Side-chain choices in a minibinder for ribosomal protein uS2

A tyrosine on a short strand marks the binding site on the target, small ribosomal subunit protein uS2. Around it, strands, helices and loops present a mixture of hydrophobic, polar and charged side chains to a 64-residue minibinder. Every structure and binding outcome here is computed rather than measured.

Target sequence: MPVEITVKELLEAGVHFGHERKRWNPKFARYIYAERNGIHIIDLQKTMEELERTFRFIEDLAMRGGTILFVGTKKQAQDIVRMEAERAGMPYVNQRWLGGMLTNFKTISQRVHRLEELEALFASPEIEERPKKEQVRLKHELERLQKYLSGFRLLKRLPDAIFVVDPTKEAIAVREARKLFIPVIALADTDSDPDLVDYIIPGNDDAIRSIQLILSRAVDLIIQARGGVVEPSPSYALVQEAEATETPEGESEVEA

Starting binder sequence: MKREPTKKEKKIIDKFAKLYEKDPDKFVKEYKKKLGKKDKFLQVEVVYYLYFKKGDEFLKKLLS

Modelled complex:
Amino acid sequence: MPVEITVKELLEAGVHFGHERKRWNPKFARYIYAERNGIHIIDLQKTMEELERTFRFIEDLAMRGGTILFVGTKKQAQDIVRMEAERAGMPYVNQRWLGGMLTNFKTISQRVHRLEELEALFASPEIEERPKKEQVRLKHELERLQKYLSGFRLLKRLPDAIFVVDPTKEAIAVREARKLFIPVIALADTDSDPDLVDYIIPGNDDAIRSIQLILSRAVDLIIQARGGVVEPSPSYALVQEAEATETPEGESEVEA
Amino acid sequence: MKREPTKKEKKIIDKFAKLYEKDPDKFVKEYKKKLGKKDKFLQVEVVYYLYFKKGDEFLKKLLS
């Protein structure tokens, strides 16, 4: 493996911590080691085996110039998915999966053209010639399209694979990819159906440290496979920020 | 779910478990030295055996 993840690193990131037993999908049983304190513990030997297989697929795809669409809309994943996909030069969806992004790609791509149209309009003096009410309406449309399509706009044709954080959360994306025979790579926790994932990484999909470790190493591999120089990922700063602010910020802000 | 350890592997697991109970600092050194990257099965089995017996204090020691 040109990129390694050690047992110590997996343990430190909490990759082995699954969900509460009651939330599990029984099909995931082969990846569960045991239960401790009501939580399923994921079998890291299986994770290591699947990482080797999955990273080999990612490496082969990257060497052939393939495109991987990164998908992760849960709050803990959103910024990491964006930062790592951008680091790899790959498209992403981190805000919301719009139905049809793959199965109706042609129609959704027209929305990207509309986004480009609005960007050009607001960069030109023509926008100031429009009624003020229309300017506000168009600005809202622009901001909405930017929010949902900023990562997707890089995708000029259907991707060669998708990489999903939490395939249960992203079930629509997984279903669309499978319908089109697009390989599904996923960081999959104990509540997932592994039969829906072609290249699984069994592991915690809730903890920011676990998500960051897995995505950053997958992207390191992509960069290396394309002949690039791997540098420490800037997304680790998100882990440091989360660990520094363990107290909920909402309650603290009320007192000001 | 996973394969069972062989008799030789069980002896190694027991050896490391006894070492942890006797001298945790020496356990960490020997674990890194002898089980480093060589045998992923034993690495995970030793860790999980002790984690399920000793709990979080074991993980804190291993990761310190």

The binder lays its third helix across the site, with further contacts from its N-terminal loop and fourth helix. Each trial makes one substitution in the baseline, the best design so far, beginning with the starting sequence.

Trial 1 tests Lys2→Arg, and the predicted verdict is an improved binder. In the binder's N-terminal loop, lysine rests against target Tyr33. Arginine keeps that contact and adds a salt bridge to target Asp43, probably because its longer side chain and broad guanidinium group reach the carboxylate more easily. Arg2 joins the baseline.

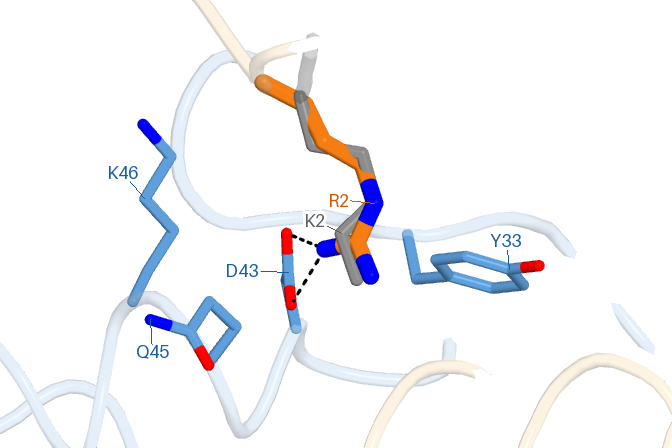
Lys2→Arg, with the old side chain in gray, the new one in orange, and target Tyr33, Asp43, Gln45 and Lys46 in blue. The close-ups each come from a single predicted structure, whose polar contacts are dashed; the discussion ignores those that don't recur across predictions.

Following Asp39→Ile in trial 2, the binder is predicted to bind more weakly. Neither residue makes a lasting target contact from this loop just before the third helix, so the contacts do not explain the loss. Aspartate often stabilizes the start of a helix, a role isoleucine may be unable to fill. Asp39 stays.

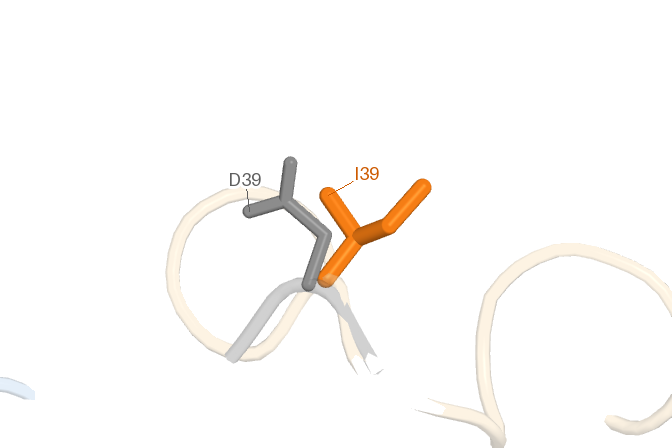
Asp39→Ile, with no target residue near enough to be drawn.

The bottom line on Val44→Asn, trial 3, is much poorer predicted binding. From the third helix, valine nestles against target Val7, Leu44 and Gln45. The asparagine variant cannot be placed reliably, so its contacts are unknown. A polar amide is probably costly to bury in this largely hydrophobic patch, and the baseline keeps valine.

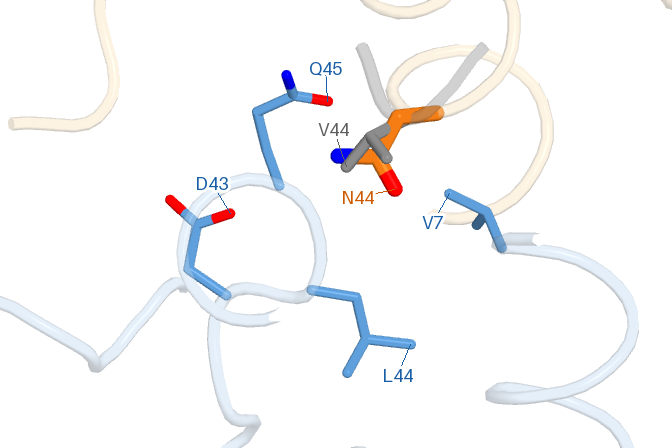
Val44→Asn beside target Val7, Asp43, Leu44 and Gln45.

In trial 4, Arg3→Tyr seems to diminish modelled affinity. This loop arginine has no persistent contact with the target, and the tyrosine variant yields no trustworthy bound structure, leaving the cause open. Arg3 is retained.

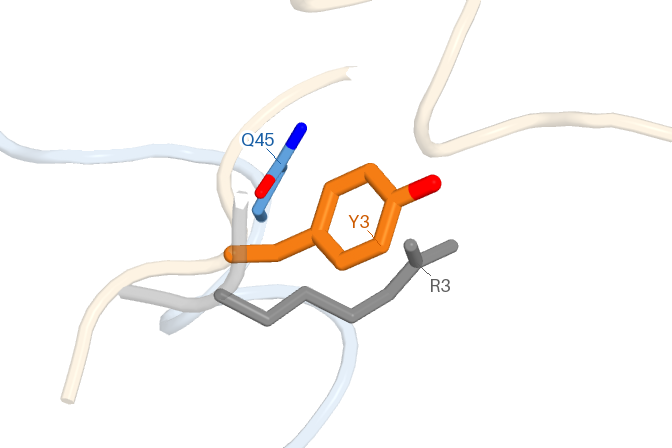
Arg3→Tyr near target Gln45.

Trial 5 tests Tyr51→Val, and the predicted verdict is a severely impaired binder. The tyrosine, on the third helix, lies against target strand residues Arg36 and Ile41. How the valine variant sits is uncertain, but a short, branched side chain probably cannot cover the surface that a ring does. Tyr51 stays.

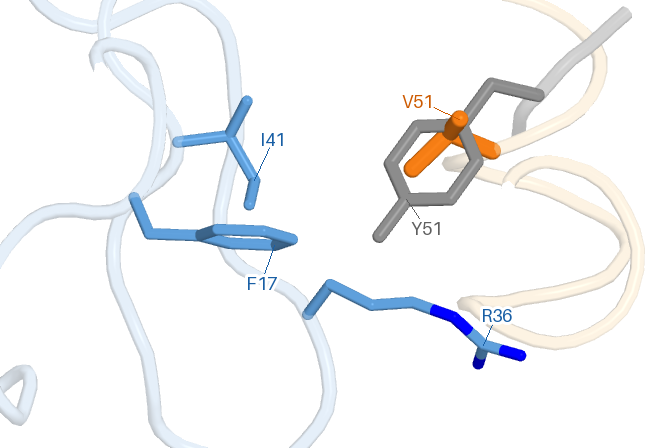
Tyr51→Val with target Phe17, Arg36 and Ile41.

Following Lys40→Val in trial 6, the binder is expected to bind more strongly. Near the start of the third helix, lysine touches target Met48, while valine touches both Met48 and Gln45. A compact, uncharged side chain may settle here more readily than a long, charged one. Val40 is carried forward alongside Arg2.

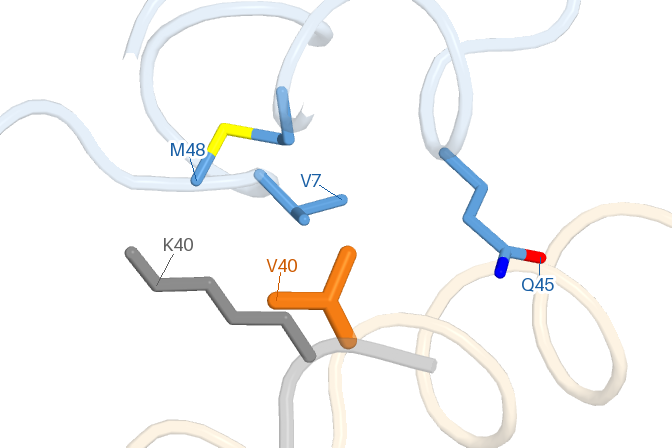
Lys40→Val beside target Val7, Gln45 and Met48.

For trial 7, Val44→Leu, the bottom line is poorer computed binding. Leucine meets the same target residues as valine: Val7, Leu44 and Gln45. Nearby, binder Val40 shifts from target Gln45 to Val7, and binder Phe41 gains a backbone hydrogen bond to target Gln45. The extra bulk may nudge the helix, suggesting that size matters here as well as hydrophobicity. Val44 remains.

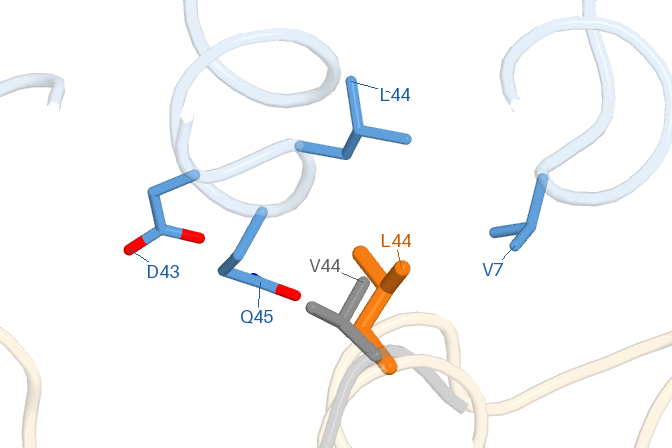
Val44→Leu among target Val7, Asp43, Leu44 and Gln45.

In trial 8, Arg2→Lys appears to lower predicted affinity. In the current baseline, arginine leans on target Tyr33, pairs with Asp43 and hydrogen-bonds to Gln45. Lysine preserves only the Tyr33 contact. As in trial 1, positive charge alone seems insufficient without arginine's reach and geometry, so Arg2 stays.

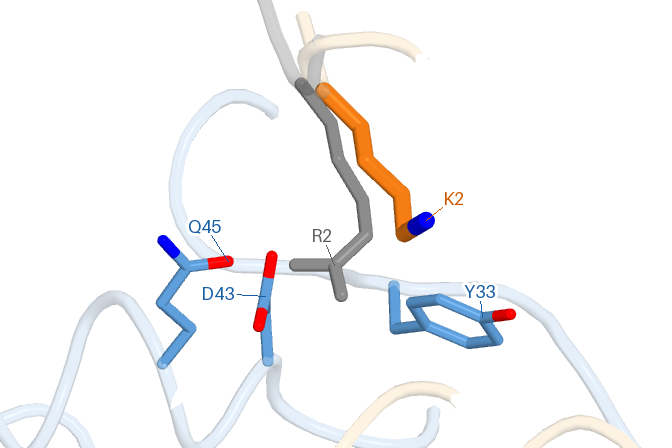
Arg2→Lys with target Tyr33, Asp43 and Gln45.

Trial 9 tests Met1→Trp, and the computed verdict is an impaired binder. The binder's terminal methionine has no stable partner on the target, whereas tryptophan lies against target Arg30. That added contact does not explain the decline, and it shows that touching more of the target need not help. Met1 is kept.

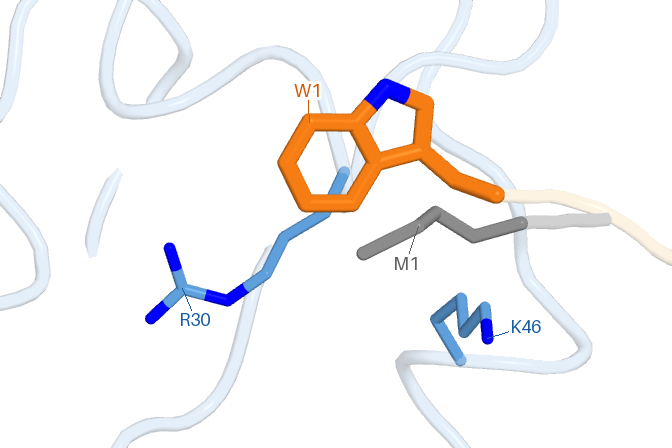
Met1→Trp near target Arg30 and Lys46.

Following Leu63→Phe in trial 10, modelled binding is weaker. From the fourth helix, leucine contacts target helix residues Leu11 and Glu12. Phenylalanine keeps both and also reaches target Lys8. Its flat, rigid ring may fit this surface less comfortably, though no lost contact confirms that. The baseline keeps Leu63.

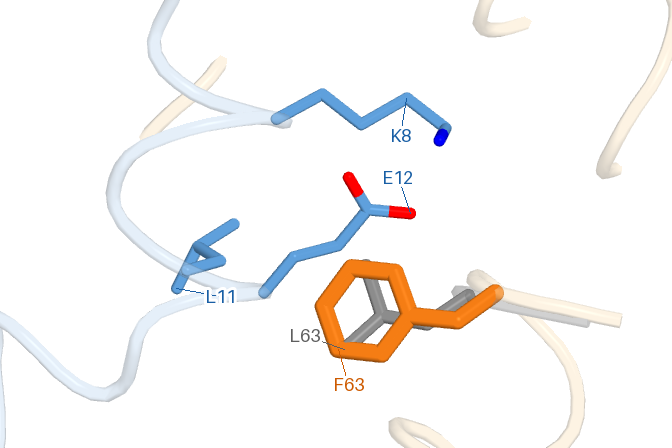
Leu63→Phe beside target Lys8, Leu11 and Glu12.

The bottom line on Lys32→Asp, trial 11, is improved predicted binding. This lysine on the second helix makes no steady target contact, and in the starting design it lies close to the like charge of target Lys8. Aspartate forms a salt bridge with Lys8, plausibly turning repulsion into attraction. Binder Tyr31 and Leu62 also close around that target lysine, with Leu62 adding a backbone hydrogen bond. Asp32 joins Arg2 and Val40 in the baseline.

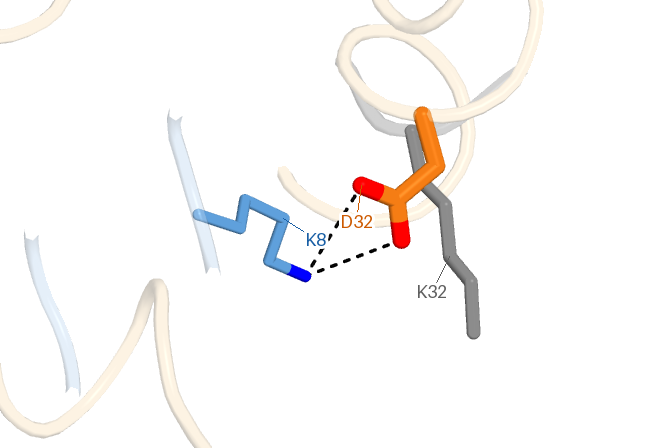
Lys32→Asp with target Lys8.

In trial 12, Tyr48→Lys seems to cut computed affinity sharply. On the third helix, tyrosine sits against target Tyr33 and Ile41 and hydrogen-bonds to the backbone of target Ile42. Lysine keeps only the Tyr33 contact, while adding a salt bridge to target Asp43. Binder Val40, Tyr51 and Phe52 also lose interactions. A new charge pair apparently cannot replace a ring and hydroxyl that help seat the helix. Tyr48 stays.

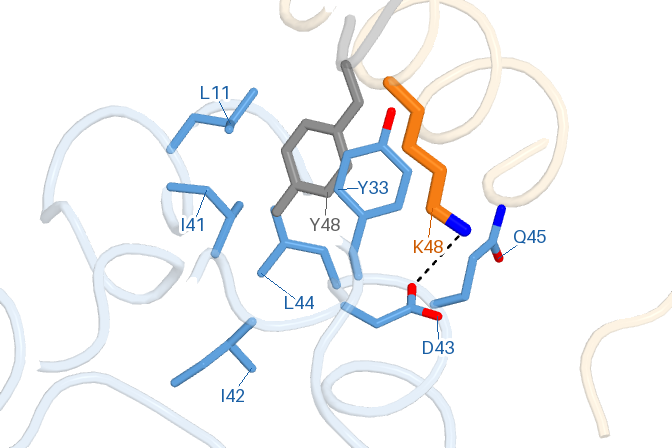
Tyr48→Lys among target residues including Tyr33, Ile41, Ile42 and Asp43.

Trial 13 tests Leu59→Arg, and the predicted verdict is a weaker binder. Leucine, on the fourth helix, only grazes target Leu11 and His16. Arginine hydrogen-bonds to the backbone of target Leu11 and Glu12, but binder Leu63 loses its contact with Leu11. The new bonds may not repay the disturbed hydrophobic packing. Leu59 is retained.

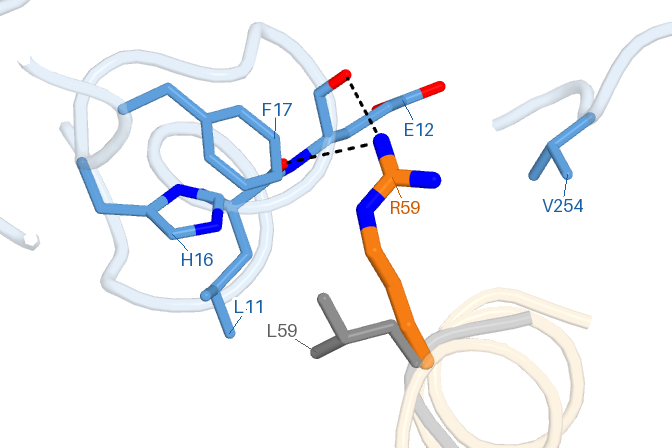
Leu59→Arg near target Leu11, Glu12, His16, Phe17 and Val254.

Following Val40→Ser in trial 14, the binder is predicted to bind about as strongly as before. Serine still touches target Met48 and replaces valine's packing against target Gln45 with a hydrogen bond. Binder Phe41 gains a backbone hydrogen bond to Gln45, and binder Tyr48 reaches target Leu44. Since a small polar residue serves about equally well, the gain in trial 6 may owe more to removing lysine than to adding hydrophobicity. Val40 stays.

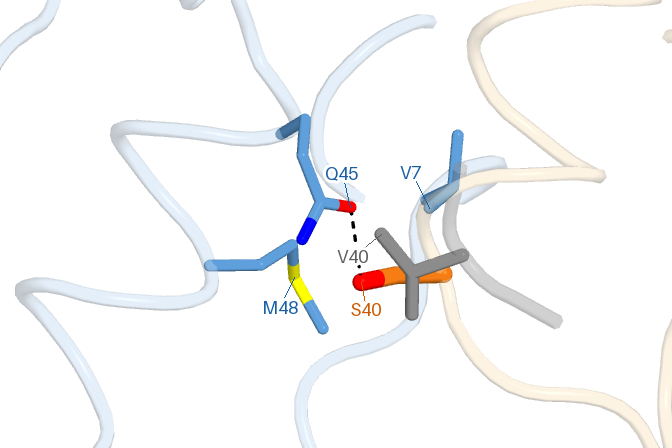
Val40→Ser beside target Val7, Gln45 and Met48.

For trial 15, Phe52→Tyr, the bottom line is poorer expected binding. From the third helix, phenylalanine spreads over the target strand from Tyr33 to Arg36 and touches target Ile41. Tyrosine adds a hydrogen bond to the backbone of target Glu35 but loses Ile41, and binder Tyr51 loses its backbone hydrogen bond to target Arg36. Accommodating the hydroxyl probably displaces the ring. Phe52 remains.

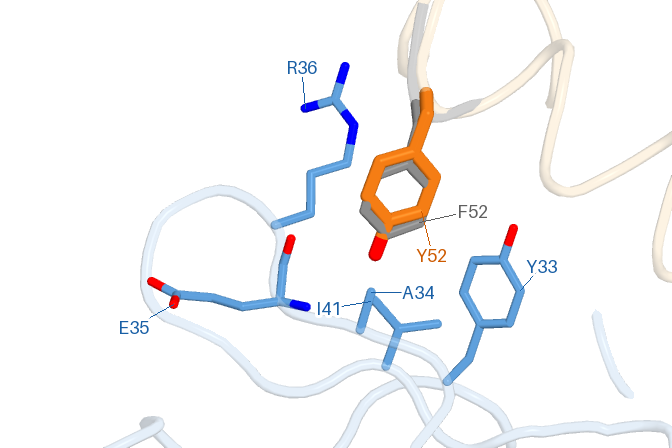
Phe52→Tyr with target Tyr33, Ala34, Glu35, Arg36 and Ile41.

In trial 16, Arg2→Ile appears to diminish predicted affinity greatly. Isoleucine still meets target Tyr33, but the salt bridge to target Asp43 disappears, and binder Tyr31 loses contact with target Lys8. Together with the lysine comparisons, this suggests that arginine's value lies largely in engaging Asp43. Arg2 is kept.

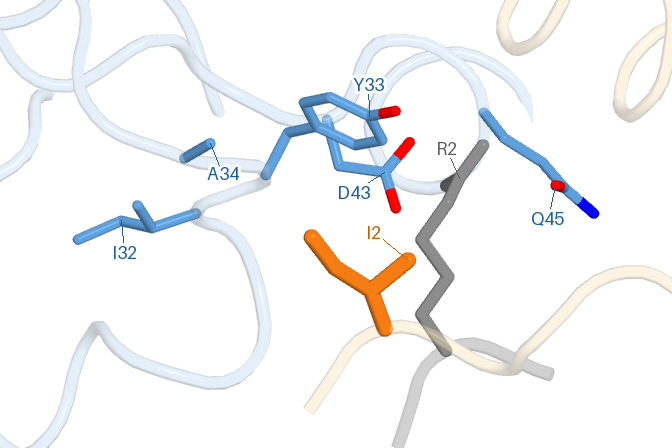
Arg2→Ile near target Ile32, Tyr33, Ala34, Asp43 and Gln45.

Trial 17 tests Tyr51→Phe, and the computed verdict is a roughly equivalent binder. Phenylalanine preserves tyrosine's packing and backbone hydrogen bond with target Arg36 and also touches target Phe17 and Ile41. Binder Phe41 gains a backbone hydrogen bond to target Gln45. Set beside the large loss with valine, this suggests that the ring matters and the hydroxyl is dispensable. The baseline keeps Tyr51.

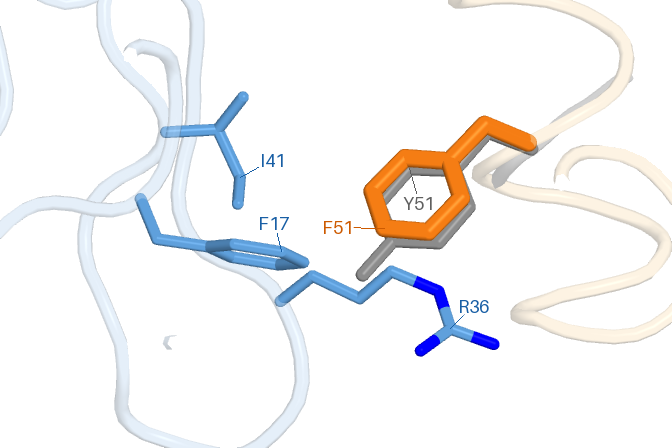
Tyr51→Phe beside target Phe17, Arg36 and Ile41.

The best design overall is Lys2→Arg/Lys32→Asp/Lys40→Val. It is predicted to bind far better than the starting design, and its interface is modelled with confidence.

Final binder sequence: MRREPTKKEKKIIDKFAKLYEKDPDKFVKEYDKKLGKKDVFLQVEVVYYLYFKKGDEFLKKLLS

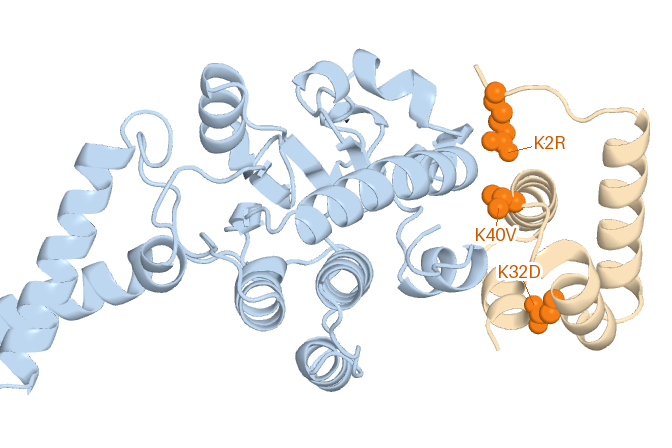
The whole final complex, with the target in pale blue, the binder in pale orange and the side chains that differ from the start as orange spheres.

Against this target, the predictions favor a closely fitted third helix. Binder position 44 suits a small hydrophobic valine against target Val7 and Leu44. Binder position 48 suits tyrosine, which combines ring packing with a hydrogen bond to the backbone of target Ile42. Along the target strands, binder position 51 accepts either tyrosine or phenylalanine, while position 52 does better with phenylalanine. Binder position 40 prefers a compact, neutral residue, either valine or serine.

Around this core, the predictions favor complementary charges: arginine at binder position 2 for target Asp43, and aspartate at binder position 32 for target Lys8. They also favor keeping binder Leu59 and Leu63 near target Leu11. They argue against removing the rings at binder positions 48 and 51, adding polarity or bulk at position 44, and trading established packing for a new hydrogen bond or salt bridge. Even binder residues without steady target contacts, such as Met1, Arg3 and Asp39, should not be assumed free to change.